Biochemist: Our target is a phage protein from Bacillales, possibly just one domain of it: MTMTNFKQKDFTSKGGKAYKFQFPGMRAASQISDRTKNKHGIPQEEKLGDEMMKHVIVQPKLSWDSFGDNKKEFNEVITAAYHFLEGVDEDEDEGEENGNDQ

The starting binder is a nanobody: QVQLVETGGGLVQAGGSLRLSCAASGNLSLILAKGWFRQAPGKQRELVAAIDVFGDTEYADSVKGRFTISRDNTKGSVYLQMNSLKPEDTAVYYCAAGYGIGSRSSYRYWGRGTQVTVSS

Structure prediction before any mutation:
């Protein structure tokens, strides 16, 4: 069986904490994208946070309690994971691929 | 493929208040931040206030304590309550939408603007 290796990205927050993002596959990414939006197609804070922590941020393992009261860290990390999932910060070369491997 | 429409501009005396509204339509799936920029005659367009999907806000120092940004989380509208207006607040105010709170380059979509004029 041929195993498909999906893209990963290492991300370091402004606070110096390291995270690893994993692309979950095209179908999973589409399902996650659908679940994060309301009926008007607008991303929803709780759904976005929940989906990113469950399915895109693979290291460290996160829950809603992981950030304490550090909302800035939470928002930065969730935004970065969502950009990675949706390809907004797509890097094609090694220059932006800090620790990106499959 | 995002359309932004501003309303609520006008002429007001110094010390007065105005409320700007911005309706958003189109494909909003990547829009995680919305904000207000302004441009006075002969000046560069500058950030006034921004809000993201998480409720984080950013304000220009010149408007802190006087202006309040808010949003309708369901339909994606964004509002700017402007109190204690000064003649130097006179400008065209633009609604902007983008992928996250940040620099002006984070904002991919722009409305046509609404004029705010503050007389002394």
């Amino acid at each position: 069986m041929t195993m498909t290796n999906f893209k990963q990205k290492d991300f370091t927050s402004k606070g110096g904490k390291a995270y690893k993002f994993q692309f979950p596959g095209m179908r999973a990414a589409s399902q996650i994208s659908d679940r994060t939006k309301n009926k008007h197609g607008i991303p929803q804070e709780e759904k976005l946070g929940d989906e990113m922590m469950k399915h895109v941020i693979v290291q460290p393992k996160l829950s809603w309690d992981s950030f304490g009261d550090n909302k800035k860290e939470f928002n930065e990390v969730i935004t970065a994971a969502y950009h990675f999932l949706e390809g907004v910060d797509e890097d094609e070369d090694e220059g932006e691929e800090n620790g990106n491997d499959q | 493929q995002v359309q932004l429409v501003e309303t609520g501009g006008g002429l007001v005396q110094a010390g007065g208040s105005l409320r700007l509204s911005c309706a958003a339509s189109g494909n909003l799936s990547l829009i995680l931040a919305k904000g207000w920029f302004r441009q006075a005659p002969g000046k560069q367009r500058e950030l006034v206030a921004a809000i993201d999907v998480f409720g984080d806000t950013e304000y220009a120092d010149s408007v802190k304590g006087r202006f309040t940004i808010s949003r309708d989380n369901t339909k994606g509208s964004v509002y700017l309550q402007m109190n204690s207006l000064k003649p130097e607040d006179t400008a065209v105010y633009y609604c902007a939408a983008g992928y996250g709170i940040g620099s002006r380059s984070s904002y991919r979509y722009w409305g046509r603007g609404t004029q705010v004029t503050v007389s002394s």

How does it sit?

Structural biologist: All structures and binding outcomes here are computational estimates, and none has been measured. Numbering runs sequentially along each chain, without an antibody scheme.

In the binder's CDR1, L28 touches target I42, S29 meets K37 and Y82, L30 rests against Y82, E86 and V88, and L32 against P43 and Y82. In CDR2, V53 lies along target Q44 and E45, F54 nestles among E45, L48, F74, N75 and I78, and D56 hydrogen-bonds to N75. Y99 in CDR3 reaches target H83 and V88, while framework residues 73 to 75 meet the target loop carrying N38, H40 and Q44.

Biochemist: What does F54→L do in the binder's CDR2?

Structural biologist: Predicted affinity falls. Phenylalanine lies against a partly hydrophobic patch formed by target L48, F74 and I78, with E45 and N75 alongside. The leucine mutant cannot be placed reliably. Leucine is hydrophobic too, but may lack the broad, flat surface needed to cover this patch.

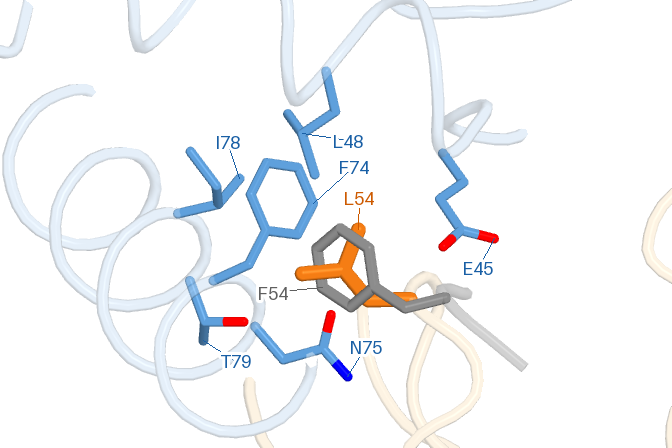
F54→L near target E45, L48, F74, N75 and I78, with the old side chain gray, the new one orange and target residues blue. The close-ups each come from a single predicted structure, whose polar contacts are dashed; the discussion ignores those that don't recur across predictions.

Biochemist: And L32→H, in CDR1?

Structural biologist: That mutant is expected to be a weaker binder. Leucine sits against the rings of target P43 and Y82, whereas histidine yields no dependable model of the complex. Its rigid, polar ring may fit that nonpolar surface poorly.

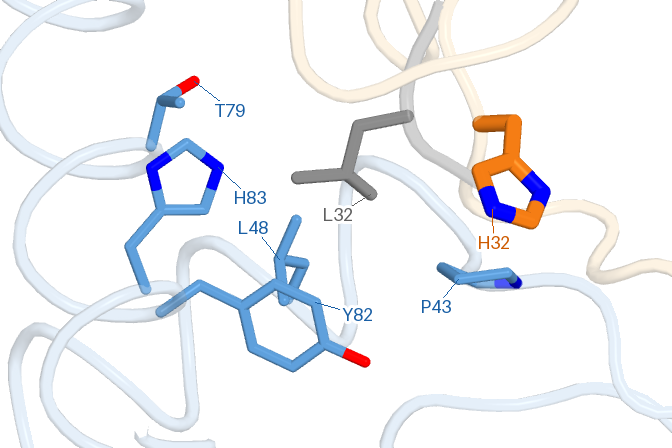
L32→H, overlaid on the earlier pose, near target P43, L48, T79 and Y82.

Biochemist: What about F54→P?

Structural biologist: The swap is predicted to be deleterious, and the binding arrangement becomes uncertain. Proline probably cannot reach across target L48, F74 and I78 as phenylalanine does, and it also constrains the loop's backbone.

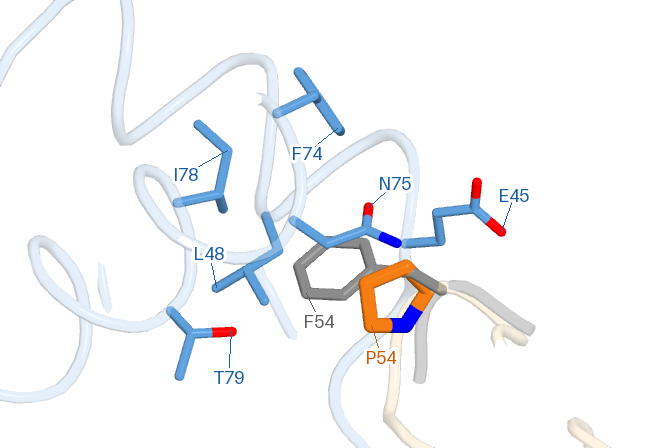
F54→P, overlaid on the earlier pose, near target L48, F74 and I78.

Biochemist: How does Y107→F fare in CDR3?

Structural biologist: Predicted affinity rises, making this the best design so far. The swap removes a hydroxyl, but neither ring touches the target consistently, so direct contacts don't explain the gain. In this model, binder L32 also reaches target L48 and T79, and binder D56 pairs with target K72.

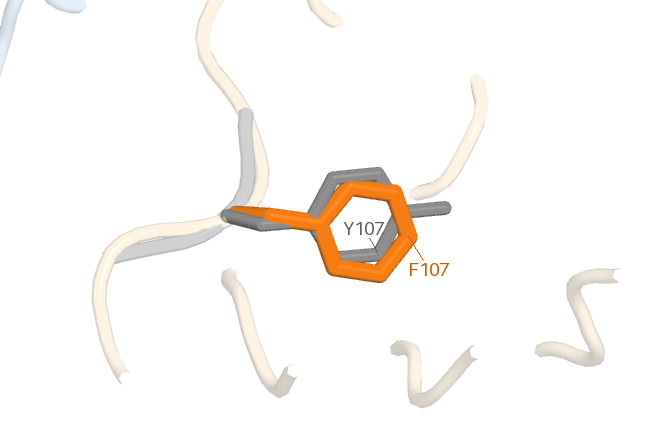
Y107→F, with the old binder overlaid on the new pose and no target residue close enough to draw.

Biochemist: With F107 kept, what happens with R108→A next door?

Structural biologist: It is computed to be unfavorable. Neither arginine nor alanine holds a lasting contact with the target, yet binder L30 loses target Y82 and binder L32 loses L48. The arginine may support the interface indirectly, perhaps through loop shape or its positive charge.

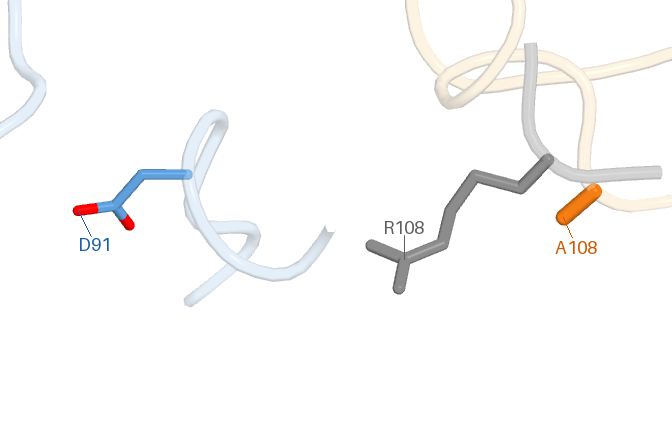
R108→A near target D91.

Biochemist: Take S29→Y in CDR1.

Structural biologist: Predicted affinity decreases. Serine tucks against target K37, and its backbone hydrogen-bonds to Y82. With tyrosine, the placement of the binder is unclear. A large ring may crowd this close approach.

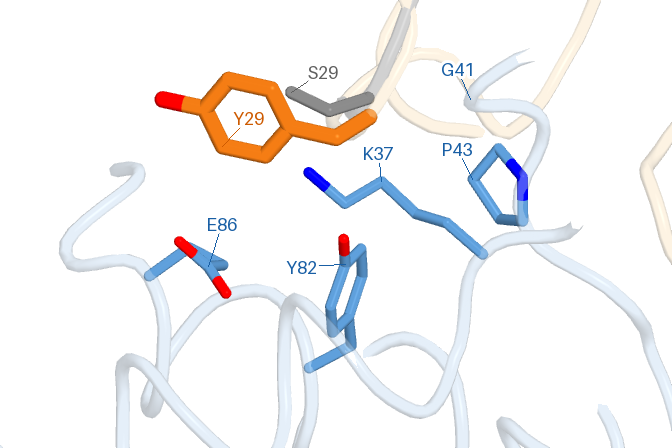
S29→Y near target K37, P43, Y82 and E86.

Biochemist: What comes of D56→N in CDR2?

Structural biologist: We would expect a weaker binder. Aspartate lies against target K72 and forms a salt bridge with it. Uncharged asparagine hydrogen-bonds to N75 instead, and binder V53 loses touch with target P43. The new bond apparently does not make up for what is lost.

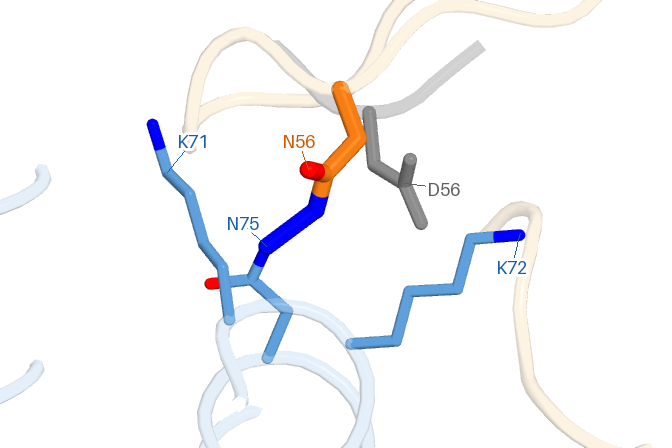
D56→N near target K71, K72 and N75.

Biochemist: And asparagine at position 54, F54→N?

Structural biologist: Predicted affinity falls sharply, and no trustworthy pose emerges. A small polar amide is a poor substitute for a ring against target L48, F74 and I78. Taken with leucine and proline, this suggests that both size and hydrophobicity matter here.

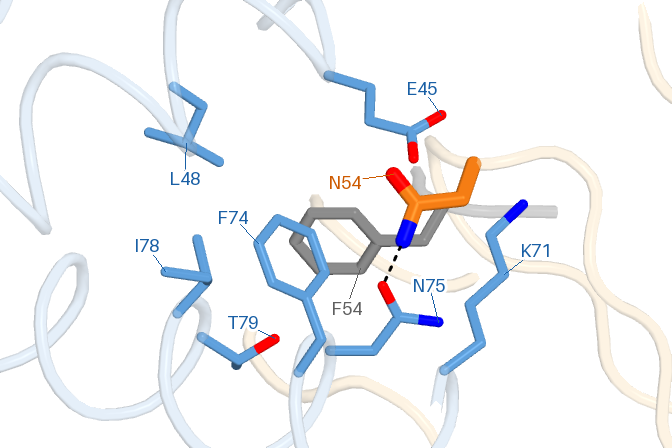
F54→N near target E45, L48, F74, N75 and I78.

Biochemist: What does D52→T do in the same loop?

Structural biologist: It is predicted to be neutral, so we stay with aspartate. Both side chains only graze target N75, which may be why exchanging a carboxylate for a small uncharged group matters little.

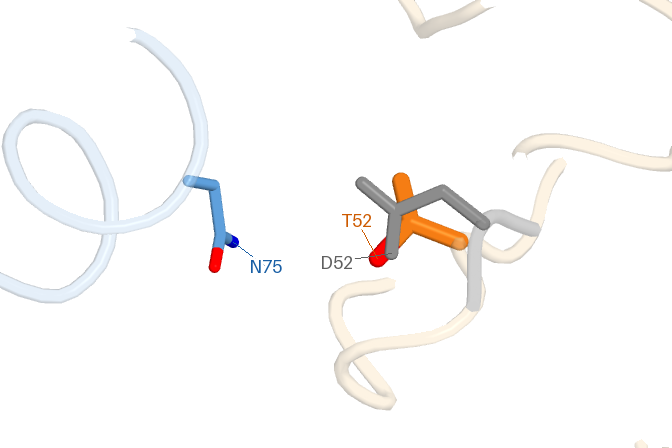
D52→T near target N75.

Biochemist: How about L32→D?

Structural biologist: That is computed to be strongly unfavorable. In the best design so far, leucine fits among target P43, L48, T79 and Y82. The aspartate mutant has no reliable placement. Burying a charge there would probably cost its contact with water while also sacrificing hydrophobic packing.

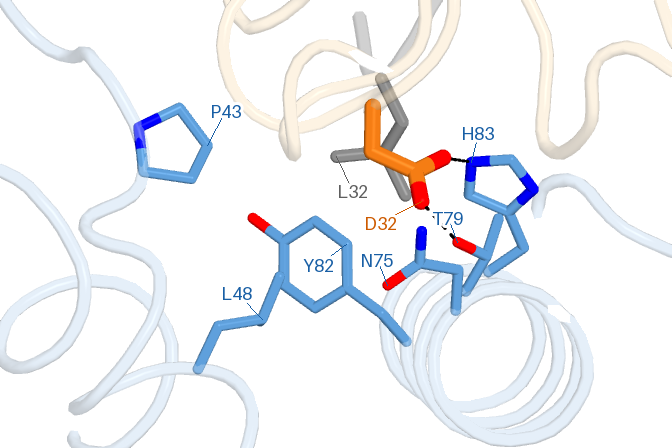
L32→D near target P43, L48, T79 and Y82.

Biochemist: And L32→M?

Structural biologist: Predicted affinity decreases, though less than with aspartate, and the pose is again uncertain. Methionine is nonpolar, but longer and more flexible. The site around target P43 and Y82 seems to prefer leucine's compact, branched shape.

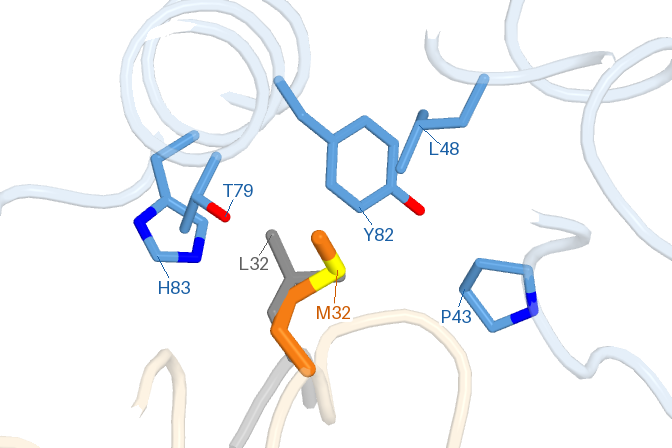
L32→M near target P43, L48, T79 and Y82.

Biochemist: What is the outcome for S29→R?

Structural biologist: This mutant is expected to be a much weaker binder. No convincing arrangement replaces serine's contacts with target K37 and Y82. Arginine would bring both bulk and a positive charge close to that lysine, and either could be costly.

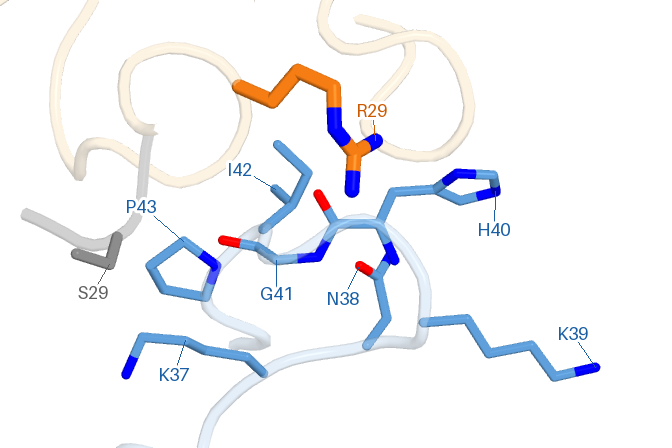
S29→R, overlaid on the earlier pose, near target K37, N38, K39 and H40.

Biochemist: And the opposite charge, S29→D?

Structural biologist: Predicted affinity falls steeply here too, again without a dependable pose. One might expect aspartate to pair with target K37, but nothing supports that. With both charges faring badly, the spot between K37 and Y82 seems to suit a small, uncharged residue.

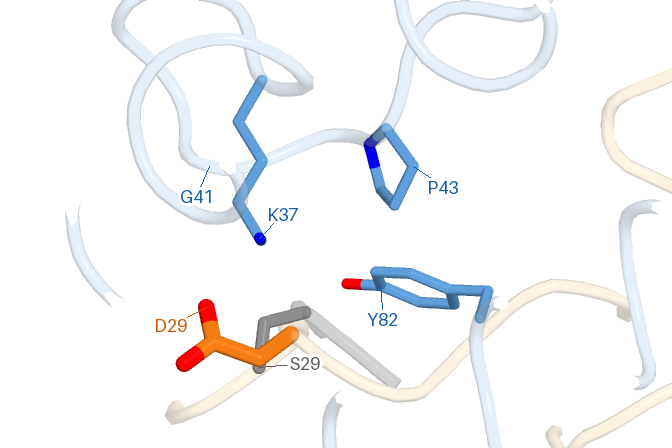
S29→D near target K37, P43 and Y82.

Biochemist: What does D56→M give?

Structural biologist: Predicted affinity is about unchanged, and aspartate stays. Methionine still lies against target K72 but cannot form the salt bridge. Binder L32 also loses target L48, and binder V53 loses P43. The charge therefore looks dispensable. Keeping contact with K72 might be what separates methionine from asparagine.

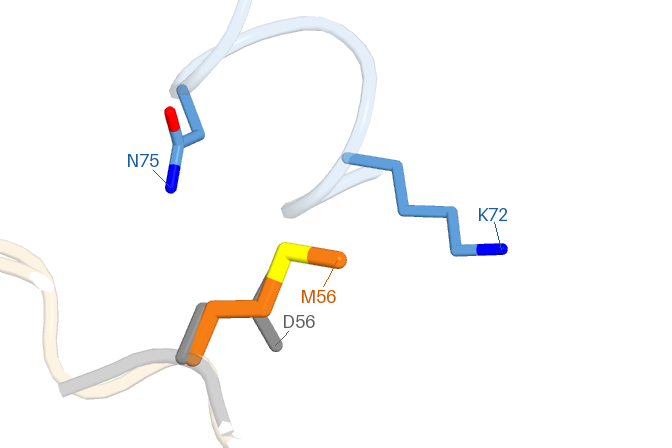
D56→M near target K72 and N75.

Biochemist: What about L30→G in CDR1?

Structural biologist: Predicted affinity increases, and this becomes the best design so far. Leucine's packing against target Y82, E86 and V88 gives way to a hydrogen bond from the glycine backbone to Y82, and the binder shifts on the target. Binder S29 trades its packing on K37 and its backbone bond to Y82 for a hydrogen bond to K37, while binder L28 leaves target I42. Glycine's small size and flexibility may let the loop settle more comfortably.

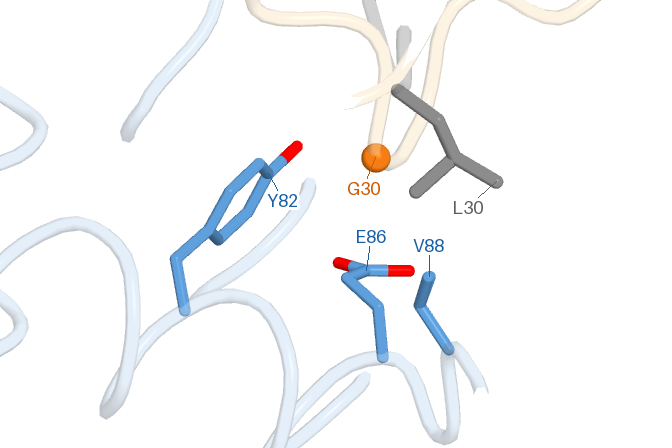
L30→G near target Y82, E86 and V88.

Biochemist: Carrying F107 and G30, how does G100→Y do in CDR3?

Structural biologist: It is predicted to be beneficial, so we keep it. Glycine makes no persistent contact, whereas tyrosine lies against T79 and H83 on a target helix. The backbone of binder G30 also gains a hydrogen bond to H83. The ring plausibly covers surface that was going unused.

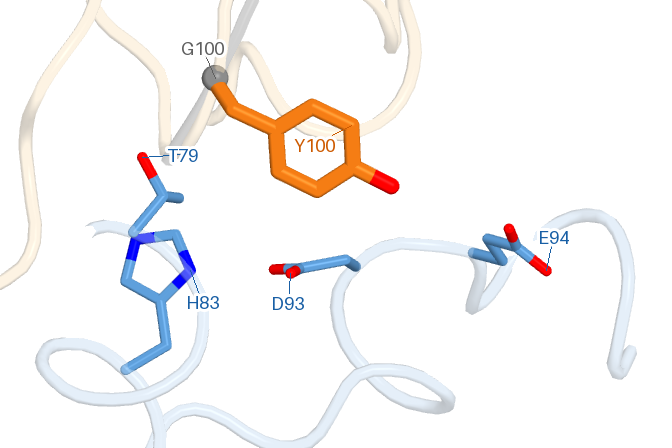
G100→Y near target T79, H83, D93 and E94.

Biochemist: On that background, what does S29→P do?

Structural biologist: The swap is computed to be favorable and is retained. Serine's hydrogen bond to target K37 goes, and proline only brushes E86 and V88. Binder G30 loses its bond to Y82, but binder L32 gains packing on target L48, and V53 on P43 and Q44. Proline is compact and uncharged, and may stiffen CDR1 in a shape that seats other residues better. It is tested only with G30 and Y100 present, so the benefit may depend on them.

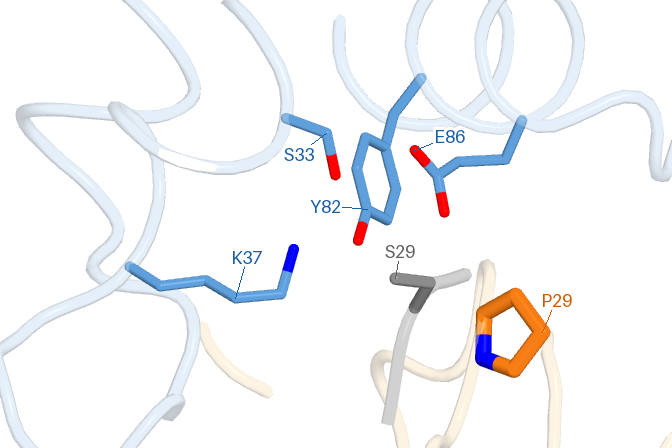
S29→P near target S33, K37, Y82 and E86.

Biochemist: Which design comes out best overall?

Structural biologist: The one combining Y107→F, L30→G, G100→Y and S29→P. It is expected to be a much stronger binder than the starting nanobody, and its interface is modelled with confidence.

Its sequence is: QVQLVETGGGLVQAGGSLRLSCAASGNLPGILAKGWFRQAPGKQRELVAAIDVFGDTEYADSVKGRFTISRDNTKGSVYLQMNSLKPEDTAVYYCAAGYYIGSRSSFRYWGRGTQVTVSS

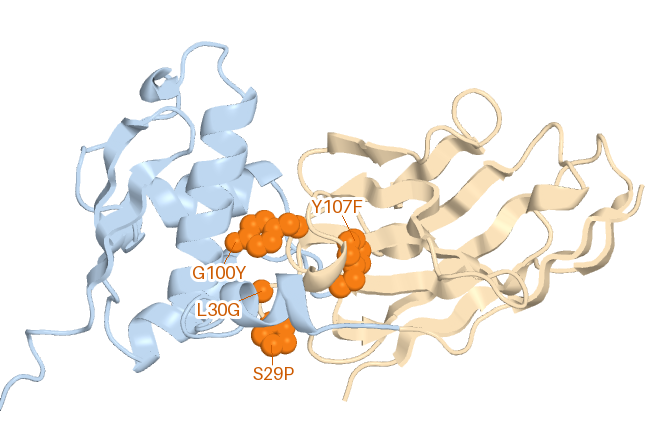
The whole final complex, with the target pale blue, the binder pale orange and side chains that differ from the start as orange spheres.

Biochemist: So what does this target want from a binder?

Structural biologist: The predictions favor hydrophobic anchors of the right shape: binder F54 against target E45, F74, N75 and I78, and binder L32 among P43, L48, T79 and Y82. Even the nonpolar replacements tried at these positions lower predicted affinity, and asparagine at 54 or aspartate at 32 lowers it most.

They also favor aromatic cover around target H83. Binder Y99 rests on H83 and V88, and Y100 rests on T79 and H83 while hydrogen-bonding to the histidine. In CDR1, they prefer proline at 29 beside glycine at 30, whose backbone bonds to target H83 and E86. Binder V53 along target P43 to E45, and backbone hydrogen bonds from the framework's N73 and T74 to target Q44 and N38, complete the fit, though these positions are untested.

Position 52 tolerates threonine, and 56 accepts aspartate or methionine better than asparagine. Away from direct contact, the models favor F107 and keeping R108. Above all, they argue against bulk or charge at 29 and against shrinking the anchors or making them polar.